# A nanobody against a Sphingomonas TonB family protein

A histidine, set between a methionine and a tryptophan on a short β-strand, marks the site studied here on a TonB family protein from Sphingomonas. The binder is a nanobody. Every complex described is a computer model, and every binding outcome is a prediction drawn from such models rather than a measurement.

Target sequence, possibly a single domain of the protein: MIAAFVTLLAAMQAQPASIATPPEIDSRPGRPLGVFPYPAEALRRRQEGTTVLSLHVSAKGRVTSCAVSQSSGADSLDQASCTFARTLRYRPARDASGNAVPAPTSFPMHWRLPPG

Starting nanobody: QVQLVESGGGLVQAGGSLRLSCAASGFTFSNAPFWWYRQAPGKEREWVAAISAGGGETWYADSVKGRFTISRDNAKNTVYLQMNSLKPEDTAVYYCNVLVLPGSGEASFYWGQGTQVTVSA

This is the structural model for those sequences.
């Protein structure tokens, strides 16, 4: 009955105190990724950088929320990062008993311009 | 050290065909989706085609649908763009682009150096 307690920092992150195994990206071959072009505005403006996302992953391995914790310096790249992250699938976090539980995770997305 | 090397560009007459190759190294090829982009002189770089990591899904810009085919050969770590019925407006530098997900919970885009395609009238 204390799983509903979310401290100030834990309220920003769902707080199952018993996470033993963090969520891991399910990158098995054949799992579809949506079409995800480098944003045209960012290419035109020669924008690049790293967006760091704070994600919440459900017990079923789905991304249920996405927030930008560090901006790339370009809104279009940051927005595209969350759009991409919502297509990810995870092996969910597990507690010490091996039960799947929701958990937060960090996801850096590195936007690199073409050379030259 | 992710590396993409495009080849197969050249000069061709309108109506002709070319096949571009993108040889990839430095990452797990079978887990990565790929894109072809192109940039004509004085124009913005534009998306042309995409292929899923498993190769089962492909997508095309409207301007190339029915003429261009993206494919991949996981044994050769190579992505292809077959370009048929070429038009002068297809003249551009063509770039290979990849999203690498190394299983560390992050992603990174990489680009090749490009290969020139010139279609004469």
């Amino acid at each position: 009955m204390i799983a509903a307690f979310v401290t100030l920092l834990a309220a920003m992150q769902a707080q199952p105190a018993s996470i033993a195994t963090p969520p891991e990206i399910d990158s098995r071959p054949g799992r579809p990724l949506g079409v995800f072009p480098y944003p045209a505005e960012a290419l035109r403006r020669r924008q690049e950088g790293t967006t760091v996302l704070s994600l919440h992953v459900s017990a079923k391995g789905r991304v249920t929320s996405c927030a930008v914790s560090q901006s790339s310096g370009a809104d279009s790249l940051d927005q595209a990062s969350c759009t991409f992250a919502r297509t990810l699938r995870y092996r969910p976090a597990r507690d010490a008993s091996g039960n799947a539980v929701p958990a937060p995770t960090s996801f850096p997305m590195h936007w690199r311009l073409p050379p030259g | 050290q992710v590396q993409l090397v495009e080849s197969g560009g050249g000069l061709v007459q309108a109506g002709g065909s070319l096949r571009l190759s993108c040889a990839a190294s430095g990452f797990t090829f079978s887990n990565a989706p790929f894109w072809w982009y192109r940039q004509a002189p004085g124009k913005e770089r534009e998306w042309v085609a995409a292929i899923s990591a498993g190769g089962g899904e492909t997508w095309y810009a409207d301007s190339v649908k029915g003429r261009f085919t993206i494919s991949r050969d996981n044994a050769k770590n190579t992505v292809y763009l077959q370009m048929n019925s070429l038009k002068p407006e297809d003249t551009a530098v063509y770039y290979c682009n990849v999203l690498v997900l190394p299983g560390s919970g992050e992603a990174s885009f990489y680009w090749g150096q490009g290969t020139q395609v010139t279609v004469s009238a």

Numbering runs sequentially along each chain, not by an antibody scheme. At the start, the nanobody's CDR3 loop lies along the target strand, forming backbone hydrogen bonds with target Pro108 and His110. CDR1 and CDR2 meet a target loop around Val35 and Phe36, while framework residues reach target Leu43, Arg44 and Pro114. Each trial makes one substitution in the parent, the best design so far, and is compared with it.

## The three CDRs at the target's loop and strand

Trial 1 makes Gly54→Asn in CDR2, which is predicted to be neutral. The glycine has no steady contact with the target, whereas the asparagine rests against target Gly30 and hydrogen-bonds to its backbone. Binder Gln113 also picks up target Pro115. A hydrogen bond at the rim may do little more than replace one with water, which could explain the lack of gain. The parent is unchanged.

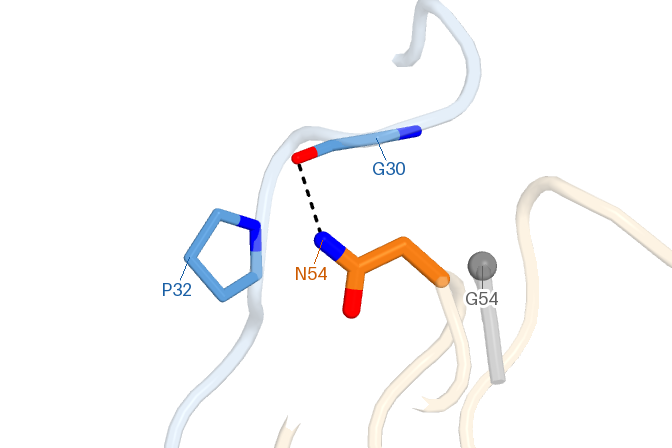
Gly54→Asn beside target Gly30 and Pro32, with the old side chain in gray, the new one in orange and target residues in blue. These views use one predicted model apiece and draw its polar contacts as dashes; the text follows the consensus of the predictions, so the two can differ.

In trial 2, Ala107→Thr in CDR3 is predicted to be strongly deleterious. The alanine lies against target Phe107 and pairs its backbone with target Pro108 and His110. Threonine keeps the Phe107 contact and the His110 bond but loses the bond to Pro108. Binder Leu99 and Glu106 also part from target Met109 and Pro108, respectively, although binder Ser108 gains a bond to the His110 backbone. A larger, hydroxyl-bearing side chain seems to fit poorly in this hydrophobic spot, and alanine stays.

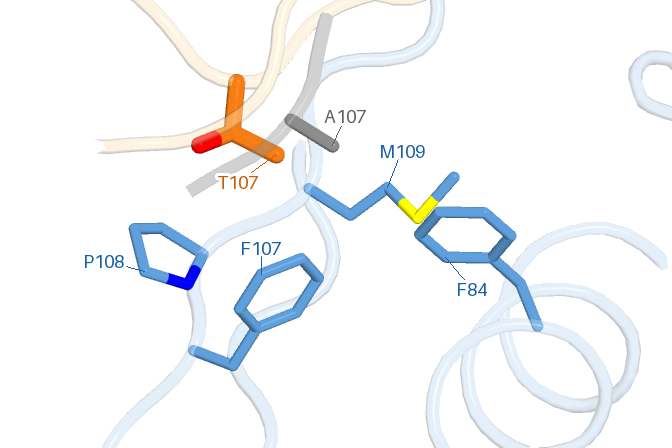
Ala107→Thr with target Phe84, Phe107, Pro108 and Met109.

Trial 3 tests Trp35→Val in CDR1, and the change is predicted to be beneficial. The tryptophan leans on target Phe36, while the new valine only grazes target Val35. The main gains are elsewhere: binder Pro33 and Ala50 now meet target Val35, which binder Trp47 releases, and binder Leu101 reaches target Leu33. Removing the indole may let the target loop settle differently against the CDRs. This design becomes the parent.

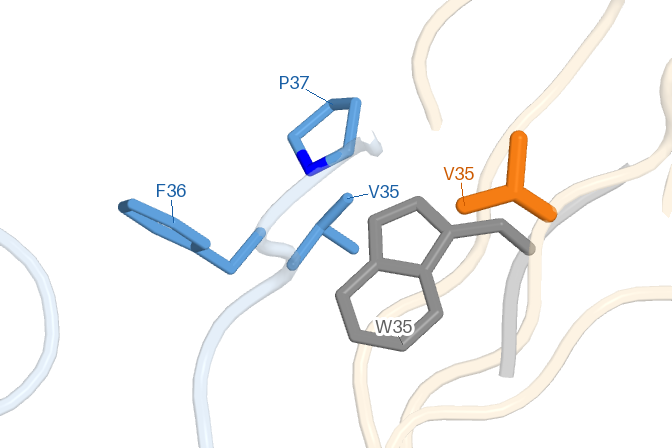
Trp35→Val with target Val35, Phe36 and Pro37.

Ser108→Ala, the CDR3 substitution of trial 4, is predicted to be harmless, though no improvement. The serine sits against target His110 and hydrogen-bonds to target Arg112. Alanine preserves the first contact and gives up the second, suggesting that the hydroxyl contributes little. The parent keeps its serine.

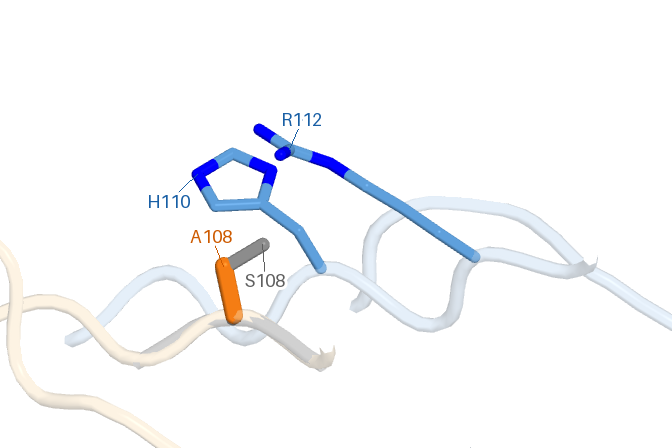
Ser108→Ala with target His110 and Arg112.

At the same position, trial 5 makes Ser108→Gly, which is predicted to be very harmful. Glycine hardly reaches target His110, and the nanobody shifts on the target. Binder Glu106 leaves target Pro108 and His110 for a salt bridge with Arg112, and binder Ala107 comes off target Phe107. New contacts from binder Pro102 to target Ile25 and Phe107 do not compensate. Since alanine is tolerated, the likely requirement is a β-carbon, which both touches the histidine and restrains the backbone. The substitution is dropped.

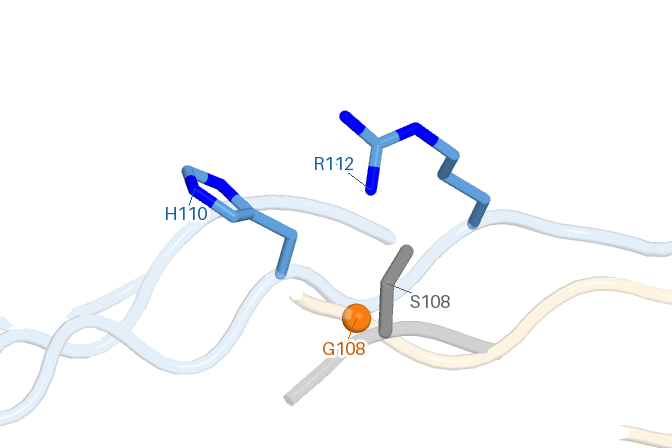
Ser108→Gly with target His110 and Arg112.

Trial 6 returns to CDR1 with Val35→Tyr, and the predicted effect is neutral. Where the valine makes only a glancing contact, tyrosine covers target Val35, Phe36 and Pro37 and hydrogen-bonds to the Phe36 backbone. Binder Leu101 gains target Phe107, but binder Ala50 loses target Val35 and binder Phe109 loses target Met109. These changes may cancel out. An aromatic ring is evidently acceptable here, so the earlier gain from replacing tryptophan is not simply a case of smaller being better. Valine remains.

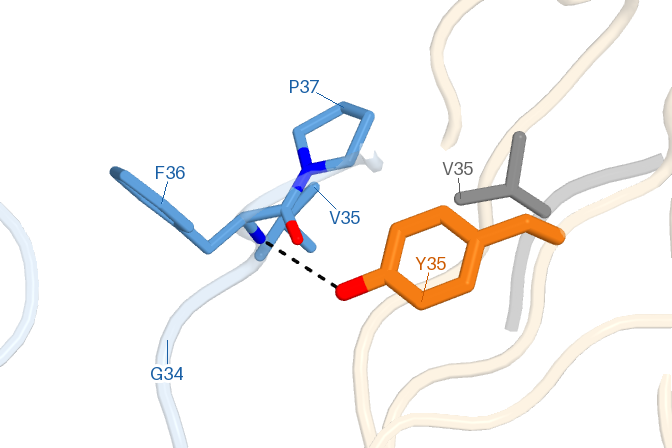
Val35→Tyr with target Gly34, Val35, Phe36 and Pro37.

## CDR3 around target His110 and Phe84

For trial 7, Glu106→Pro in CDR3 is predicted to be deleterious. The glutamate lies against target Pro108 and hydrogen-bonds to target His110. Proline touches both residues but does not make that bond, and binder Ser108 loses its own contact with the histidine. The missing polar partner for His110 is a plausible cause, perhaps compounded by proline's rigid backbone. The parent is retained.

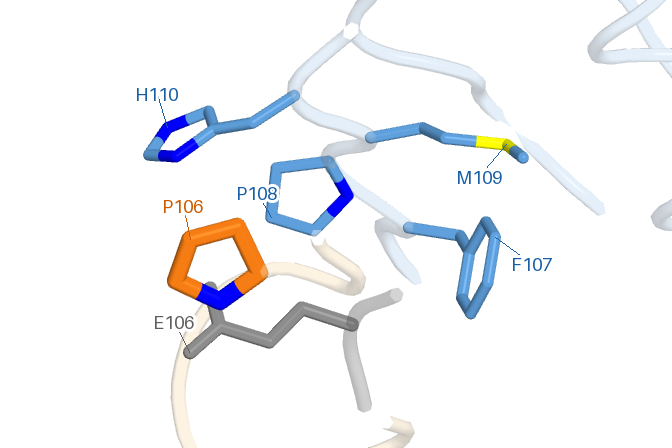
Glu106→Pro with target Phe107, Pro108, Met109 and His110.

Trial 8 introduces Ala107→Ser in CDR3, a substitution predicted to be strongly harmful. Serine keeps the alanine's contact with target Phe107 and its backbone bonds to target Pro108 and His110. Binder Asn31 and Leu101 even gain target Ser27 and Phe107, respectively, so the contacts do not explain the result. Serine and threonine both bring a hydroxyl, however, and burying one among nonpolar side chains could be the cost they share. Alanine stays.

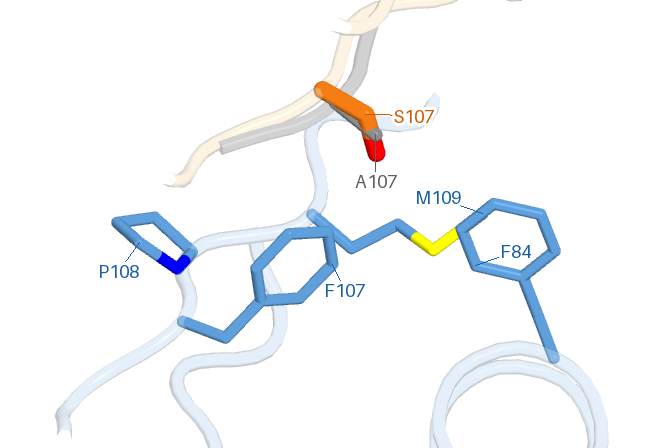
Ala107→Ser with target Phe84, Phe107, Pro108 and Met109.

With Leu99→Lys in CDR3, trial 9 is predicted to be highly deleterious. The leucine fits against target Phe84 and Met109, whereas lysine holds only Phe84. Binder Tyr110 adds a hydrogen bond to target Arg112, but this does not rescue the design. The lysine probably brings a charge into a hydrophobic patch that cannot replace its lost water, and it is not carried forward.

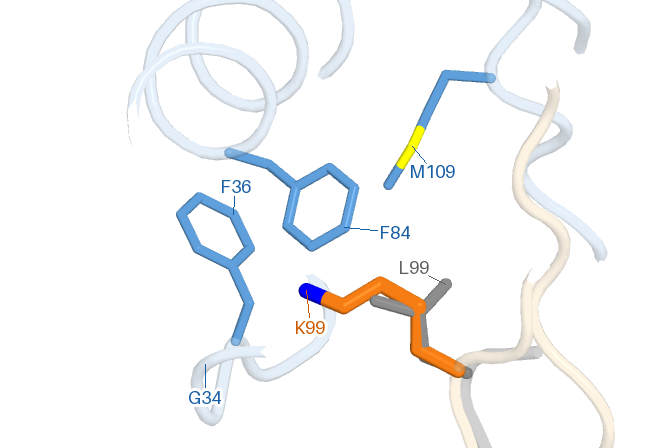
Leu99→Lys with target Gly34, Phe36, Phe84 and Met109.

## CDR2 against target Val35

Trial 10 makes Ala50→Val in CDR2 and is predicted to be harmful. Both side chains contact target Val35, so the extra bulk finds no new partner, and binder Leu101 loses target Phe84. The branched shape may sit awkwardly against the target loop, though the contacts offer little explanation. The parent is unchanged.

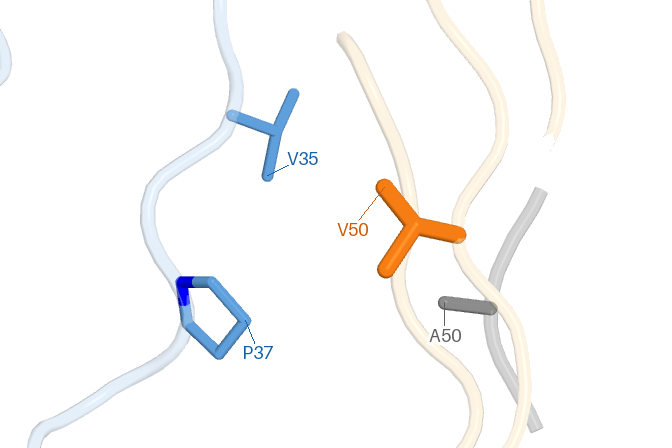
Ala50→Val with target Val35 and Pro37.

Trial 11 makes Ala50→Pro and is predicted to be helpful. Proline keeps the alanine's contact with target Val35 and extends to target Pro37. Around it, binder Val35 meets target Pro37, binder Ser52 meets target Gly34, and binder Glu57 meets target Val35. Binder Pro33 lets go of target Val35, and binder Leu101 again loses target Phe84, so that loss alone cannot account for the previous trial. Proline and valine are similar in size, which suggests that the ring's shape or backbone constraint is what seats CDR2 along the loop. The new parent carries Trp35→Val/Ala50→Pro.

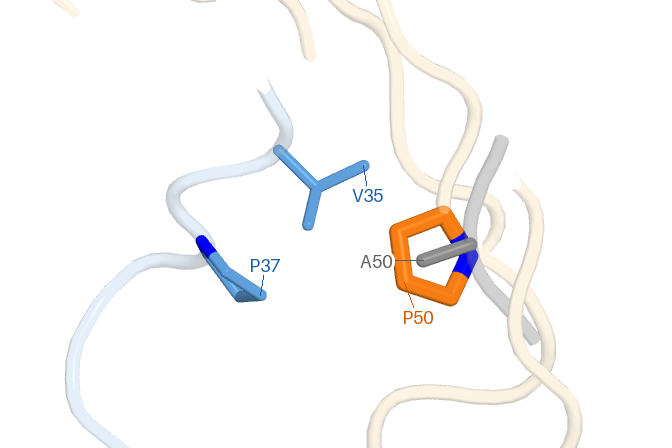
Ala50→Pro with target Val35 and Pro37.

## CDR3 and CDR2 across the hydrophobic face

Glu106→Ile in CDR3, tested in trial 12, is predicted to be severely deleterious. Isoleucine spreads over target Pro108, Met109 and His110 but cannot form the glutamate's hydrogen bond to the histidine. Farther away, binder Val35, Ser52 and Ala53 detach from target Pro37, Gly34 and Leu33, respectively. As with proline at this position, added nonpolar contact appears to be a poor trade for the polar bond. Glutamate is kept.

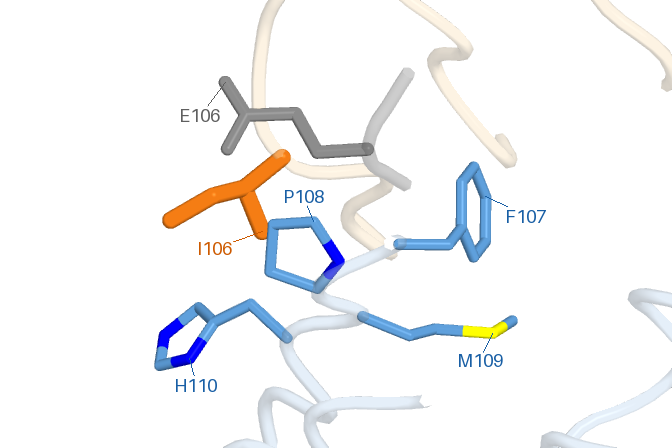
Glu106→Ile with target Phe107, Pro108, Met109 and His110.

In trial 13, Pro102→Arg in CDR3 is predicted to be beneficial. The proline has no steady target contact, and the arginine merely brushes target Ile25. Next door, however, binder Gly103 forms a backbone hydrogen bond with Ile25, while binder Glu106 settles against target His110 and binder Phe109 reaches target Phe36. The gain may come from freeing the loop's backbone rather than from the added charge, although this trial cannot separate the two. Arg102 joins the parent.

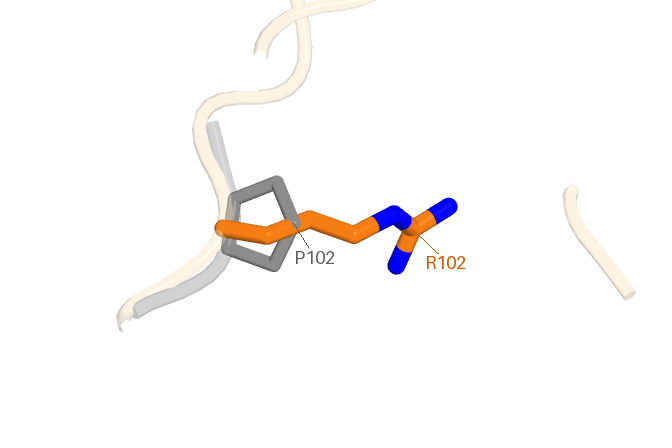
Pro102→Arg, with no target residue near enough to be drawn.

The adjacent CDR3 substitution Leu101→Gly, in trial 14, is predicted to be harmful. In this parent the leucine nestles among target Ile25, Leu33, Leu88 and Phe107, and glycine retains only a faint contact with Leu33. Binder Pro33 gains target Gly34 and Val35, but CDR2 loosens: its Pro50 and Ser52 lose target Pro37 and Gly34, and its Ala53 loses a backbone bond to target Leu33. The leucine seems to fill a hydrophobic pocket and help hold the target loop in place, and it stays.

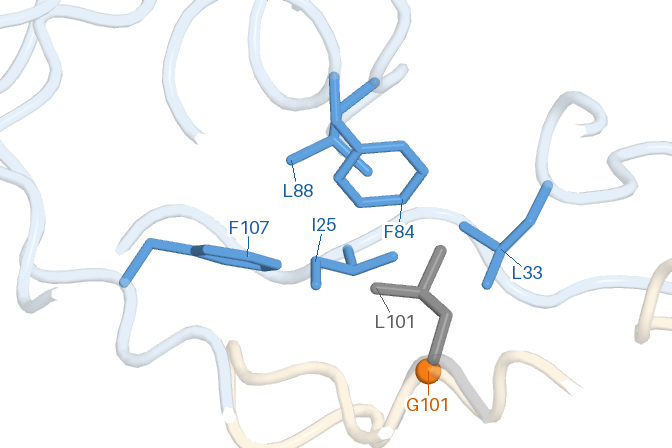
Leu101→Gly with target Ile25, Leu33, Phe84, Leu88 and Phe107.

Trial 15 places Leu99→Glu in CDR3, a change predicted to be strongly deleterious. Here the leucine contacts target Phe36, Phe84 and Met109, and glutamate keeps only Phe84. Binder Pro33 gains target Val35, but binder Pro50, Ser52 and Ala53 lose target Pro37, Gly34 and Pro32, respectively. Together with the lysine result, this suggests that the patch disfavors charge of either sign. The parent stands.

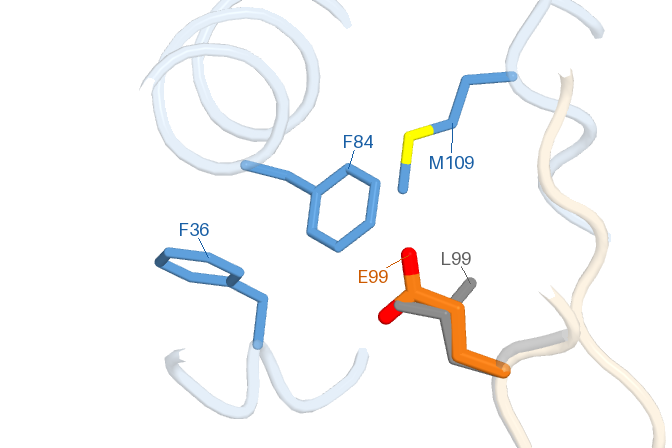
Leu99→Glu with target Phe36, Phe84 and Met109.

For Trp59→Tyr in CDR2, trial 16, the prediction is neutral. Tryptophan spans target Val35 and Pro37, while the smaller tyrosine covers only Val35. Binder Phe109 picks up Pro37, which may offset the loss. Either aromatic appears to serve, and the parent keeps tryptophan.

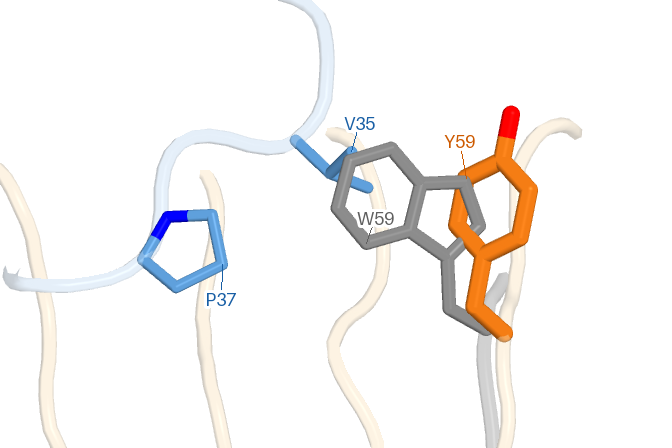
Trp59→Tyr with target Val35 and Pro37.

## The whole interface

The best design overall is the one from trial 13, carrying Trp35→Val/Ala50→Pro/Pro102→Arg. It is predicted to bind far better than the starting nanobody, and its interface is modeled with confidence.

Final nanobody: QVQLVESGGGLVQAGGSLRLSCAASGFTFSNAPFVWYRQAPGKEREWVAPISAGGGETWYADSVKGRFTISRDNAKNTVYLQMNSLKPEDTAVYYCNVLVLRGSGEASFYWGQGTQVTVSA

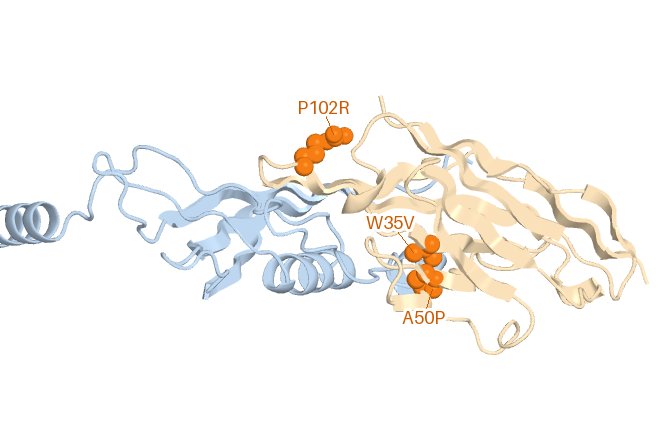
The final complex, with the target in pale blue, the binder in pale orange and the side chains that differ from the start as orange spheres.

The predictions favor a binder whose CDR3 pairs backbone to backbone with target Pro108 and His110. Along that stretch they favor a hydrogen-bonding glutamate at binder position 106, alanine at 107, and serine or alanine at 108. Leucines at binder positions 99 and 101 cover the neighboring hydrophobic surface, the first on target Phe36, Phe84 and Met109 and the second among target Ile25, Leu33, Leu88 and Phe107. Binder Phe109 and Trp111 also make extensive contact, but neither is tested.

Facing the target loop from Leu33 to Pro37, the models prefer proline at binder position 50 and accept tryptophan or tyrosine at 59. Valine or tyrosine at 35 does better than tryptophan. At binder position 102 they prefer arginine to proline, possibly because it lets the adjacent backbone reach target Ile25.

The changes they disfavor in the binder are a charge at 99, a hydroxyl at 107, glycine at 101 or 108, proline or isoleucine at 106, and valine at 50. Extra contacts alone are a poor guide on this target: the predictions favor designs that keep the strand paired, the hydrophobic surface covered and the target loop seated against CDR2 all at once.